The target is a SnoaL-like domain-containing protein from Terriglobia, possibly a single domain of it.

Target sequence: MLRWLLVLLCAPLLFAQGDEVRKLLMDSQEAWNRADLVAFSSYYDDSPDTTFIGREVTHGGPKEVLARYRRGYPTPEKMGTLTFSEIEVRPLGDGYALAHGKFALKRTAAGGSDSTGRFTLVLRRTPQGWRIIHDHSS

Starting minibinder sequence: NGDGAGDADVRAAQAQFLQQRIQEAREMEEMFREPAELIRQDPDLSEEEKALVLAVAEFWRRFFERHRRKLERELRAL

The predicted pose of the binder on its target:
């Protein structure tokens, strides 16, 4: 009996973690595409240990991430249209998850033309939902 | 009116997210359907225990069916 109850409990929990992380990625893409950098940056955990690595390293949460994105993407032309693809999500246990995929920015020449790259995220479940604690994009 | 190519790419990316989530929900429905006969034949379970375990499995199967159908409606609305 105990084996059946463990299977019936654990499988839904693992599904919920993956599904919620995929939804976070969908919602962040939508926030970018409506030019809402405040909402986009709000998906980062508000902690001094939160880390965003690209050409530079940013430490801190939504305010620091927002400031970084405002410097890099000061106009709608620079922001362009964001899409994510090749998304893989792996629950790690204890309220942590790993996600990685591809991003693409479609932009006119005035915005700096098309750009693509890949990202790896570590996420943590918080009372406010899933939040990014580590972002490595290149 | 936005960039037609950009709008189509965004719609396709959203559809791909939903399709992955739909597929994972469908796999969960099957995970809770498949073991029913194994549970019915388990010699270590009383009939009352079998009824409980089968009811929990059916609860989750229905839950994932509803979730999948919700995601399918979202996909059609794109």
């Amino acid at each position: 009996m105990l084996r059946w109850l463990l299977v019936l409990l654990c499988a839904p929990l693992l599904f919920a973690q993956g599904d919620e992380v995929r939804k976070l990625l969908m919602d962040s893409q939508e926030a970018w595409n409506r030019a809402d950098l405040v909402a986009f940056s709000s998906y980062y955990d508000d902690s001094p240990d939160t880390t965003f690595i690209g050409r530079e390293v940013t430490h801190g949460g939504p305010k620091e991430v927002l400031a970084r994105y405002r410097r890099g993407y000061p106009t709608p032309e620079k922001m362009g249209t964001l899409t994510f693809s090749e998304i893989e999500v792996r629950p790690l246990g204890d309220g942590y998850a790993l996600a990685h995929g591809k991003f693409a920015l479609k932009r006119t020449a005035a915005g700096g033309s098309d750009s693509t790259g890949r990202f790896t995220l570590v996420l943590r479940r918080t009372p406010q939902g899933w939040r990014i604690i580590h972002d490595h994009s290149s | 009116n936005g960039d037609g190519a950009g709008d189509a790419d965004v719609r396709a990316a959203q559809a791909q997210f939903l399709q992955q989530r739909i597929q994972e929900a469908r796999e969960m429905e099957e995970m809770f359907r498949e073991p029913a006969e194994l549970i019915r034949q388990d010699p270590d379970l009383s009939e009352e225990e079998k009824a409980l375990v089968l009811a929990v499995a059916e609860f989750w199967r229905r839950f994932f069916e509803r979730h999948r159908r919700k995601l399918e409606r979202e996909l059609r609305a794109l």

All structures and outcomes here are computed predictions, untested by experiment.

## Mutant 1

The binder receives p.Phe17Asn and p.Phe64Leu. Phe17, in its first helix, rests against target Leu25, Met26, Phe84 and Ile87; Phe64, in its second, meets target Pro12 and Phe15. What the pair does is boost predicted binding, making this the current lead. Asn17 keeps target Met26 and hydrogen-bonds to the backbone of target Arg22, while Leu64 keeps target Phe15. Either ring may have been too bulky, but their effects cannot be separated.

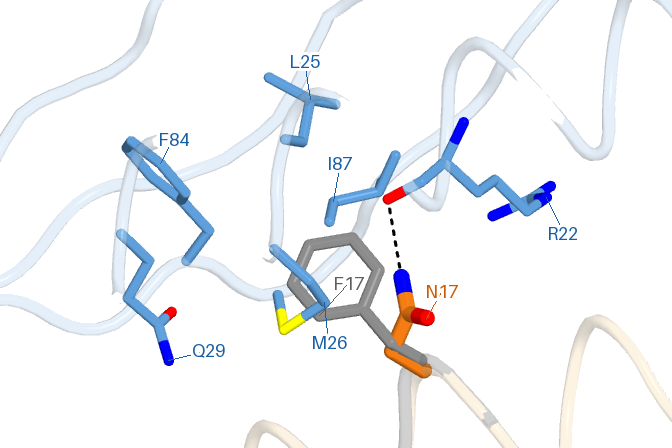
Binder p.Phe17Asn, old side chain gray and new orange, with target Arg22, Met26, Phe84 and Ile87 in blue. The close-ups each come from a single predicted structure, whose polar contacts are dashed; only those that persist from model to model count as bonds in the text.

## Mutant 2

Substitutions p.Gln20Asn and p.Ile39Thr alter first-helix residues touching target Arg22 and Trp4, respectively. Predicted binding, given both, drops sharply. Asn20 only grazes its partner, Thr39 has no stable contact, and binder Asp42 loses its hydrogen bond to target Trp4. Both replacements may be too short.

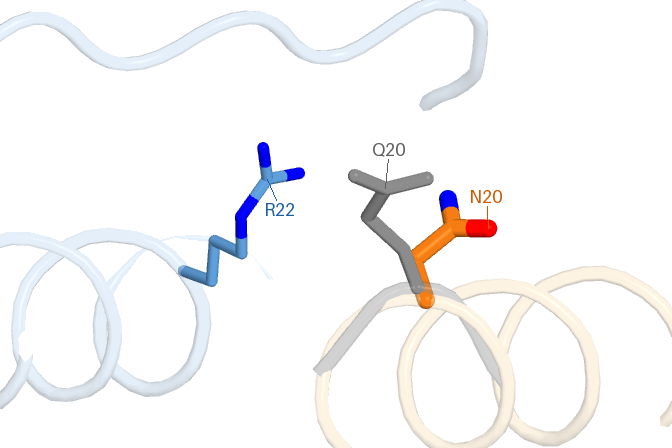
Binder p.Gln20Asn beside target Arg22.

## Mutant 3

In p.Gln14Ser and p.Asn17Ile, the outgoing glutamine skims target Met26, Gln29 and Glu30, and the asparagine engages target Arg22 and Met26. Swapped into the current lead, they strengthen predicted binding and are carried forward. Ser14 hydrogen-bonds to target Gln29, and Ile17 nestles against target Arg22, Met26 and Ile87. Isoleucine plausibly suits this largely nonpolar patch, though serine may contribute too.

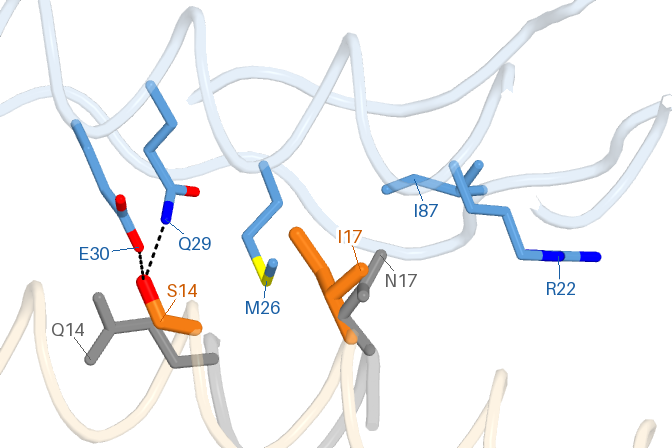
Binder p.Gln14Ser and p.Asn17Ile with target Arg22, Met26, Gln29, Glu30 and Ile87.

## Mutant 4

Alone, p.Ser14Asn replaces the serine bonded to target Gln29. It leaves predicted binding about as it was, and serine stays. Asn14 preserves the bond and reaches target Met26, so either small polar residue seems adequate.

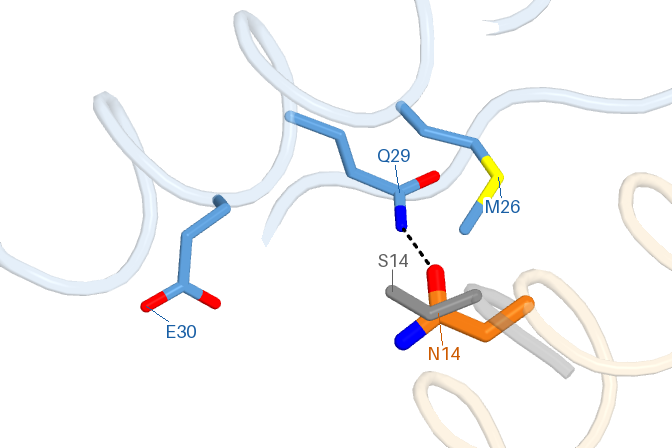
Binder p.Ser14Asn near target Met26, Gln29 and Glu30.

## Mutant 5

Next, p.Leu64Met changes a leucine lying against target Phe15. Modelled binding stays roughly level, and leucine is retained. Met64 meets the same ring, suggesting that either aliphatic side chain can cover it.

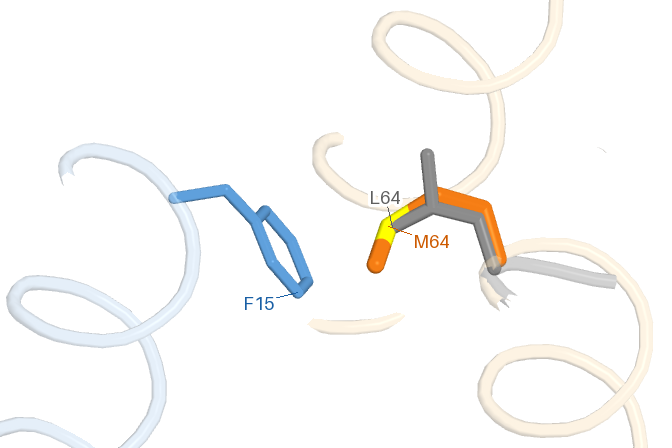
Binder p.Leu64Met beside target Phe15.

## Mutant 6

In the second helix, p.Glu49Gln and p.Ala57Met alter residues touching target Met1 and Leu8, respectively. Introduced into the current lead, they impair predicted binding. Both contacts persist, but binder Asp42 and Val53 release target Trp4, and binder Trp60 loses its hydrogen bond to the backbone of target Leu8. The larger methionine may push the helices apart, although the lost charge could also matter.

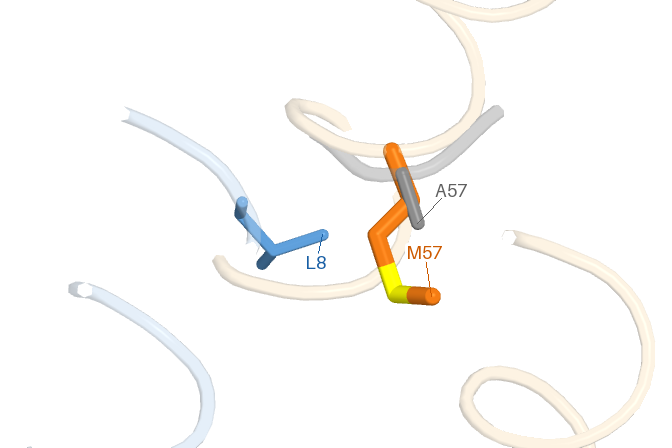
Binder p.Ala57Met beside target Leu8.

## Mutant 7

This mutant combines p.Ile17Leu and p.Glu24Tyr. Ile17 touches target Arg22, Met26 and Ile87, while Glu24 lies against target Phe15 and forms a salt bridge with target Arg22. The effect is to reduce predicted binding. Leu17 shifts toward target Gln29 and Phe84. Tyr24 spreads over target Phe15, Gly18, Asp19 and Arg22 and bonds to the backbone of target Leu14. These gains may not repay the loss of the salt bridge and the hydrogen bonds from binder Ser14 and Gln20.

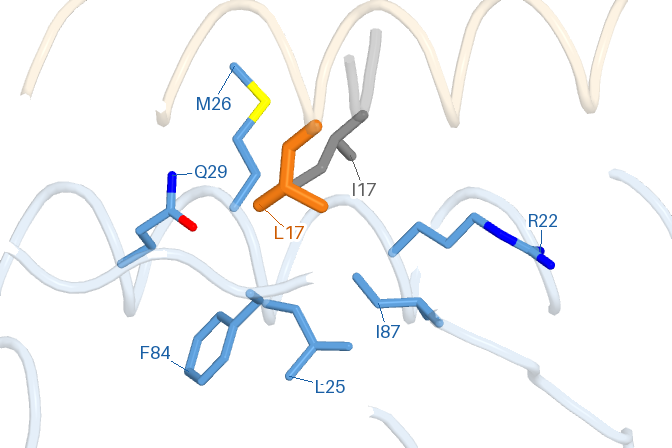
Binder p.Ile17Leu among target Arg22, Met26, Gln29, Phe84 and Ile87.

## Mutant 8

Here p.Ile17Phe replaces the isoleucine beside target Arg22, Met26 and Ile87, and p.Trp60Met replaces the tryptophan that covers target Pro12 and bonds to target Leu8. Predicted binding falls steeply. Phe17 recovers its starting contacts, but binder Ser14 loses its bond to target Gln29. Met60 touches target Leu9 and Pro12 without hydrogen bonding. Crowding at 17 or loss of the broad indole ring could be responsible.

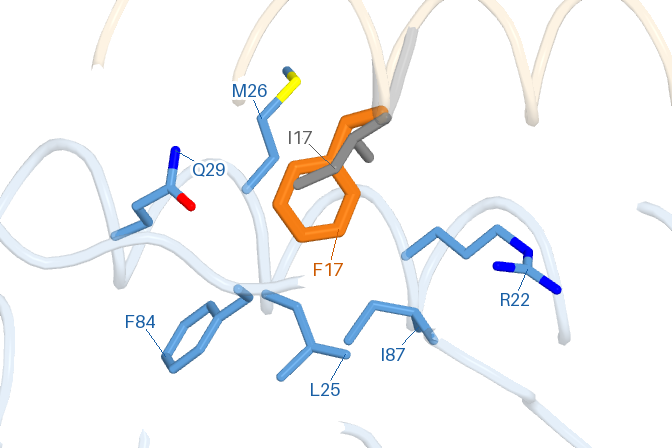
Binder p.Ile17Phe among target Leu25, Met26, Phe84 and Ile87.

## Mutant 9

Substitutions p.Glu24Val and p.Asp42Asn remove two acids. Glu24 pairs with target Arg22; Asp42, in the binder's connecting loop, pairs with target Arg3 and bonds to target Trp4. Placed in the current lead, they severely impair predicted binding. Val24 keeps only target Phe15, and Asn42 has no lasting contact. Neither neutral residue can form a salt bridge, which probably explains the decline.

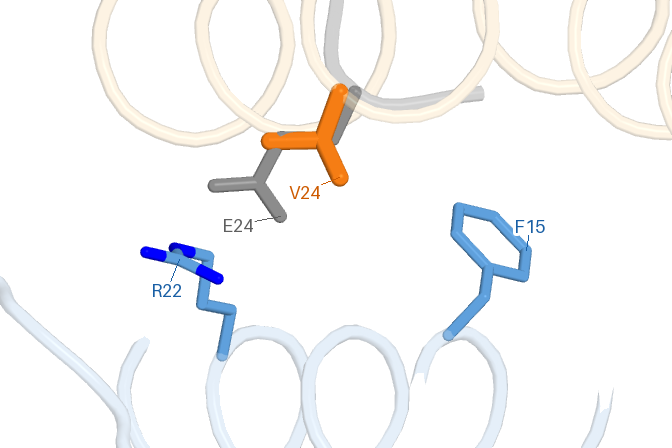
Binder p.Glu24Val with target Phe15 and Arg22.

## Mutant 10

The pair p.Ala13His and p.Leu45Tyr enlarges an alanine facing target strand residue Thr83 and a loop leucine touching target Met1 and Trp4. The result is a large reduction in predicted binding. Both keep their partners, and Tyr45 hydrogen-bonds to target Trp4 while binder Asp42 stops doing so. Added bulk may unsettle either end of the interface.

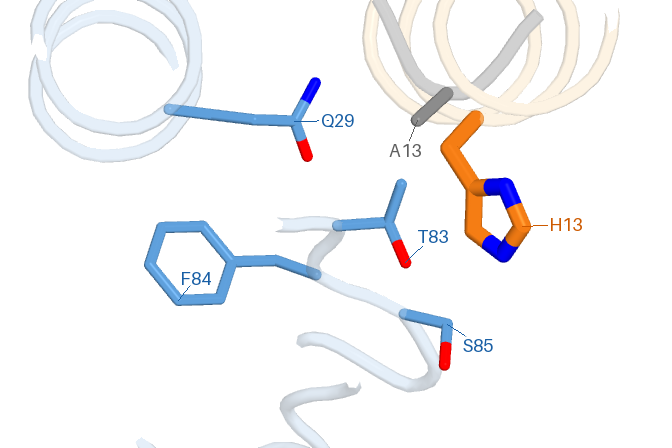
Binder p.Ala13His near target Gln29, Thr83, Phe84 and Ser85.

## Mutant 11

Substitutions p.Val10Ala and p.Phe32Ser shrink a valine touching target Asn33 and a phenylalanine covering target Leu8 and Pro12. Computed binding holds about level, and neither is adopted. Ala10 keeps its partner, Ser32 disengages, and binder Asp9 settles against target Thr81 and Lys106. The ring may be dispensable, or gains elsewhere may mask its loss.

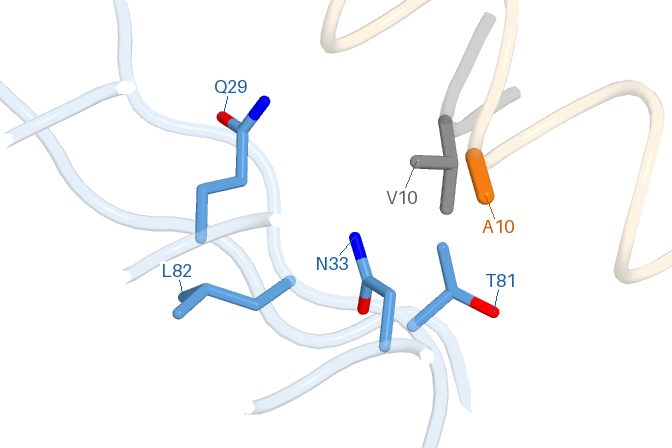
Binder p.Val10Ala near target Gln29, Asn33, Thr81 and Leu82.

## Mutant 12

With p.Gln20Arg and p.Trp60Arg, arginines replace the glutamine bonded to target Arg22 and the backbone of Ile87, and the tryptophan beside target Leu8 and Pro12. In the current lead, they greatly weaken predicted binding. The complex cannot be modelled reliably, so the new contacts are unknown. Arg20 might repel target Arg22, and Arg60 would bring charge to a nonpolar surface.

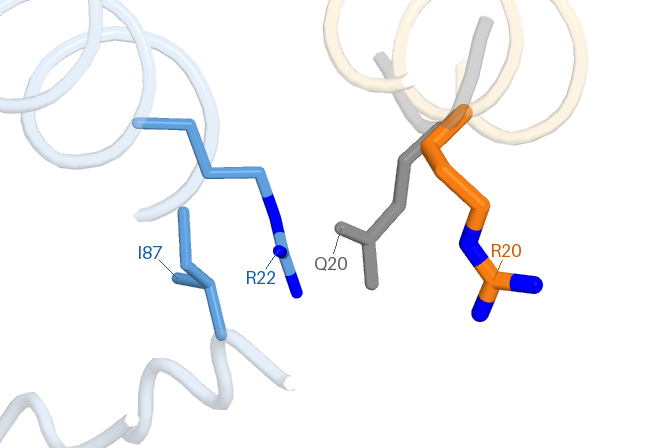
Binder p.Gln20Arg, overlaid on the current lead's pose, with target Arg22 and Ile87.

## Mutant 13

Next come p.Ser14Asp and p.Ile39Leu, at residues engaging target Gln29 and Trp4, respectively. Together they cut predicted binding heavily. Asp14 keeps the hydrogen bond and adds target Met26, but Leu39 makes no steady contact. Leucine's different branching may fit poorly, or the new negative charge may be unwelcome near target Glu30.

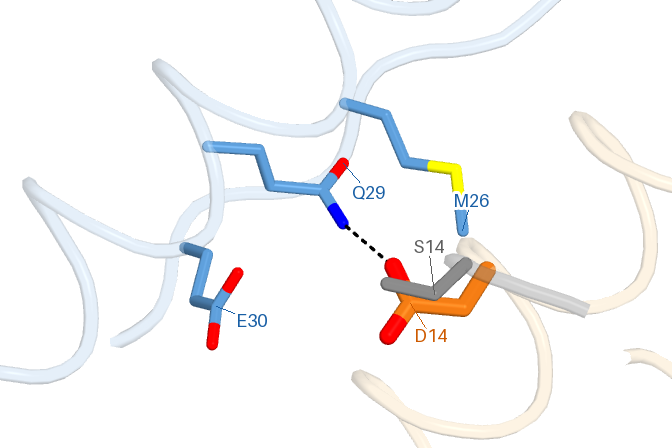
Binder p.Ser14Asp near target Met26, Gln29 and Glu30.

## Mutant 14

The single substitution p.His67Thr replaces a second-helix histidine that touches target Phe15 and hydrogen-bonds to target Asp19. Predicted binding drops. Thr67 retains the ring contact but not the bond, probably because it is too short to reach the acid.

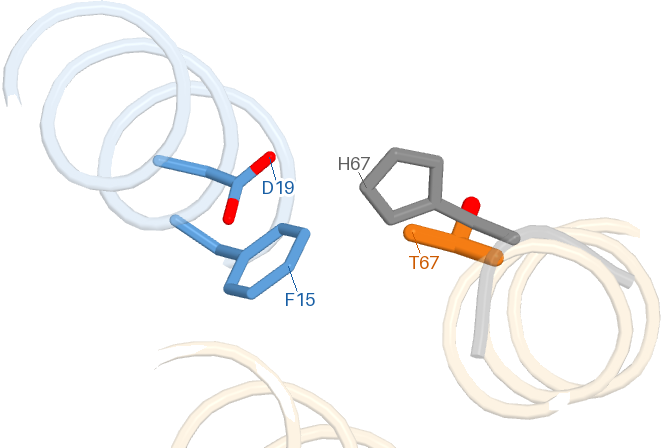
Binder p.His67Thr with target Phe15 and Asp19.

## Mutant 15

In the first helix, p.Met28Ala trims a methionine lying against target Ala11 and Phe15. Swapped into the current lead, it improves predicted binding and is kept. Ala28 still touches target Phe15, while binder Met31 and Phe32 now reach target Ala11, suggesting that the small residue permits a closer fit. Binder Trp60 loses its backbone bond to target Leu8, so that bond appears nonessential.

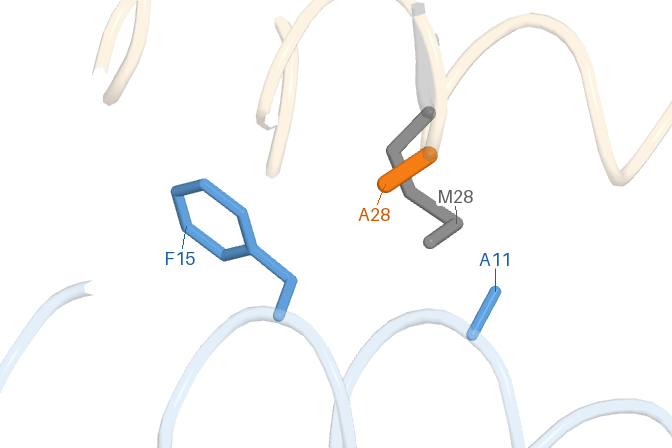
Binder p.Met28Ala with target Ala11 and Phe15.

## Mutant 16

Substitutions p.Leu45Thr and p.Glu49Gln alter two residues touching target Met1, the leucine also meeting target Trp4. Their effect is to lower predicted binding. Gln49 keeps its contact, but Thr45 merely brushes target Met1, and binder Asp42 loses its bond to target Trp4. Thinner nonpolar cover is a plausible cause, although Gln49 also features in the earlier decline of mutant 6.

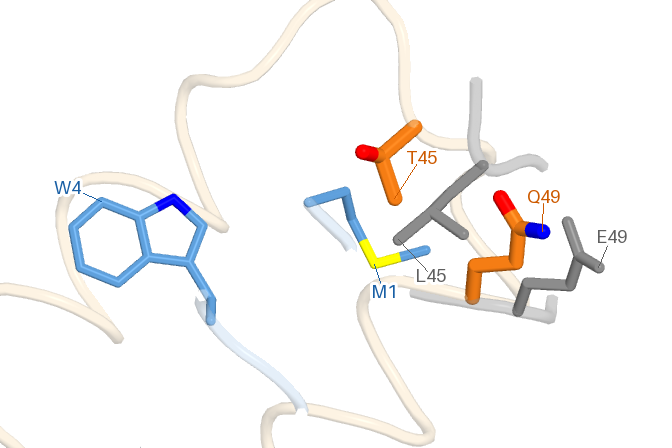
Binder p.Leu45Thr and p.Glu49Gln with target Met1 and Trp4.

## Mutant 17

This mutant carries p.Arg21Thr and p.Ile39Met. Arg21 forms a salt bridge with target Asp19 and lies along target Arg22 and Lys23; Ile39 touches target Trp4 and Leu8. Predicted binding plunges. Thr21 meets target Phe15 and Asp19 without a charge pairing, and Met39 keeps only target Trp4. The missing salt bridge is a likely contributor, though not an isolated one.

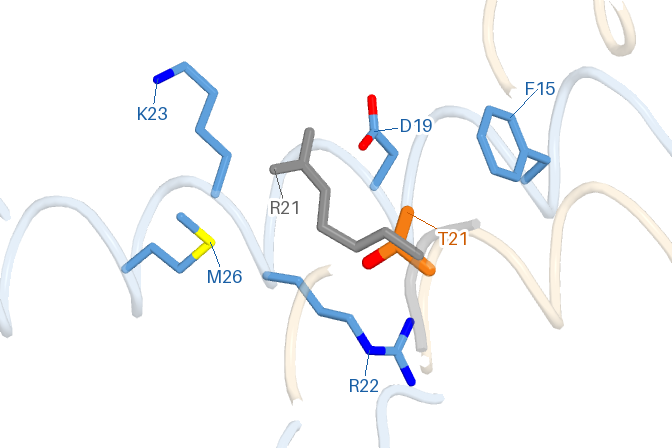
Binder p.Arg21Thr near target Phe15, Asp19, Arg22 and Lys23.

## Mutant 18

The pair p.Ile39Val and p.Asp42Asn changes the isoleucine against target Trp4 and Leu8 and the aspartate bonded to target Trp4. Applied to the current lead, it badly impairs predicted binding. Neither new residue holds a stable contact. Though chemically conservative, the substitutions apparently remove reach and charge that help secure the target's N-terminal helix.

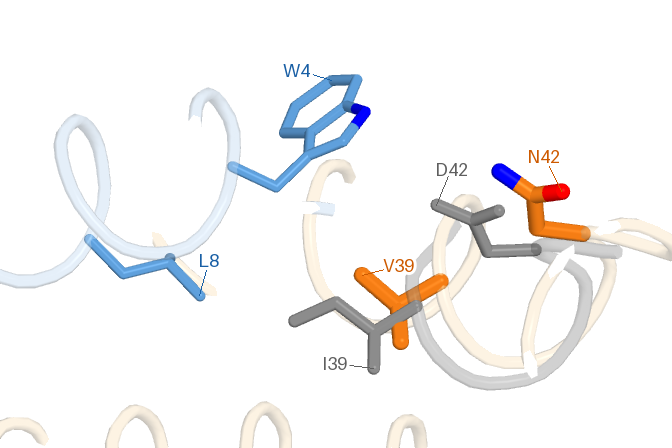
Binder p.Ile39Val and p.Asp42Asn with target Trp4 and Leu8.

## Mutant 19

Substitutions p.Glu24Asp and p.Pro35Val alter the acid engaging target Phe15 and Arg22 and a first-helix proline that scarcely reaches target Trp4 and Leu8. They boost predicted binding, and the mutant becomes the current lead. Asp24 preserves the salt bridge and ring contact, and Val35 sits against target Trp4. Replacing proline may also regularize the helix, but neither substitution can be credited alone.

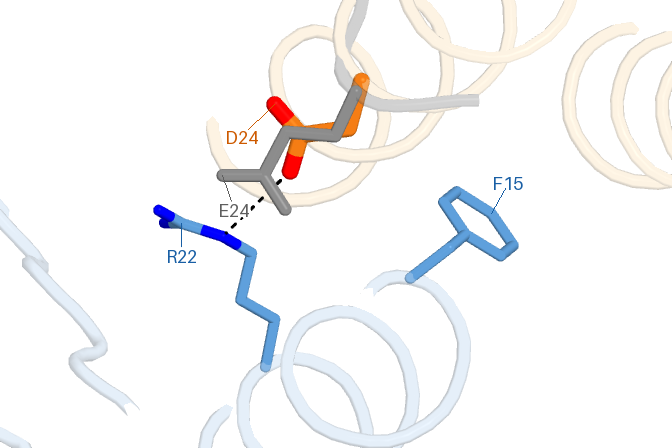
Binder p.Glu24Asp with target Phe15 and Arg22.

## The resulting design

Mutant 19 is the best overall, with a confidently modelled interface and far better predicted binding than the start. It carries p.Gln14Ser, p.Phe17Ile, p.Glu24Asp, p.Met28Ala, p.Pro35Val and p.Phe64Leu.

Final sequence: NGDGAGDADVRAASAQILQQRIQDAREAEEMFREVAELIRQDPDLSEEEKALVLAVAEFWRRFLERHRRKLERELRAL

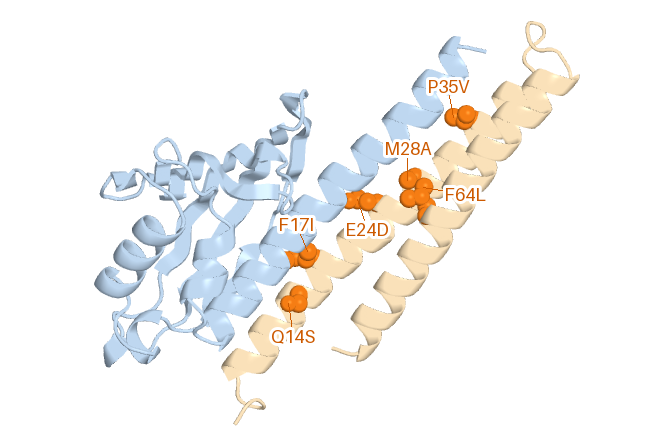
The final complex, target pale blue and binder pale orange, with side chains differing from the start as orange spheres.

## What the target wants

The predictions favor nonpolar cover along the target's N-terminal helix. Binder Val35, Ile39 and Leu45 surround target Trp4, Trp60 covers target Pro12, and a small Ala28 and an aliphatic residue at 64 meet target Phe15. Farther along, they favor isoleucine at binder position 17 against target Met26 and Ile87, and a small neutral polar residue at 14 for target Gln29.

They also favor complementary polar partners: binder Asp42 for target Arg3 and Trp4, an acid at 24 and glutamine at 20 for target Arg22, and Arg21 and His67 for target Asp19.

Disfavored changes include replacing binder Ile39, removing the charges at 21, 24 or 42, shortening His67, enlarging 13, 45 or 57, and placing arginine at 20 or 60. Of these, only the His67 substitution is tested alone, so the other warnings rest on inference from pairs.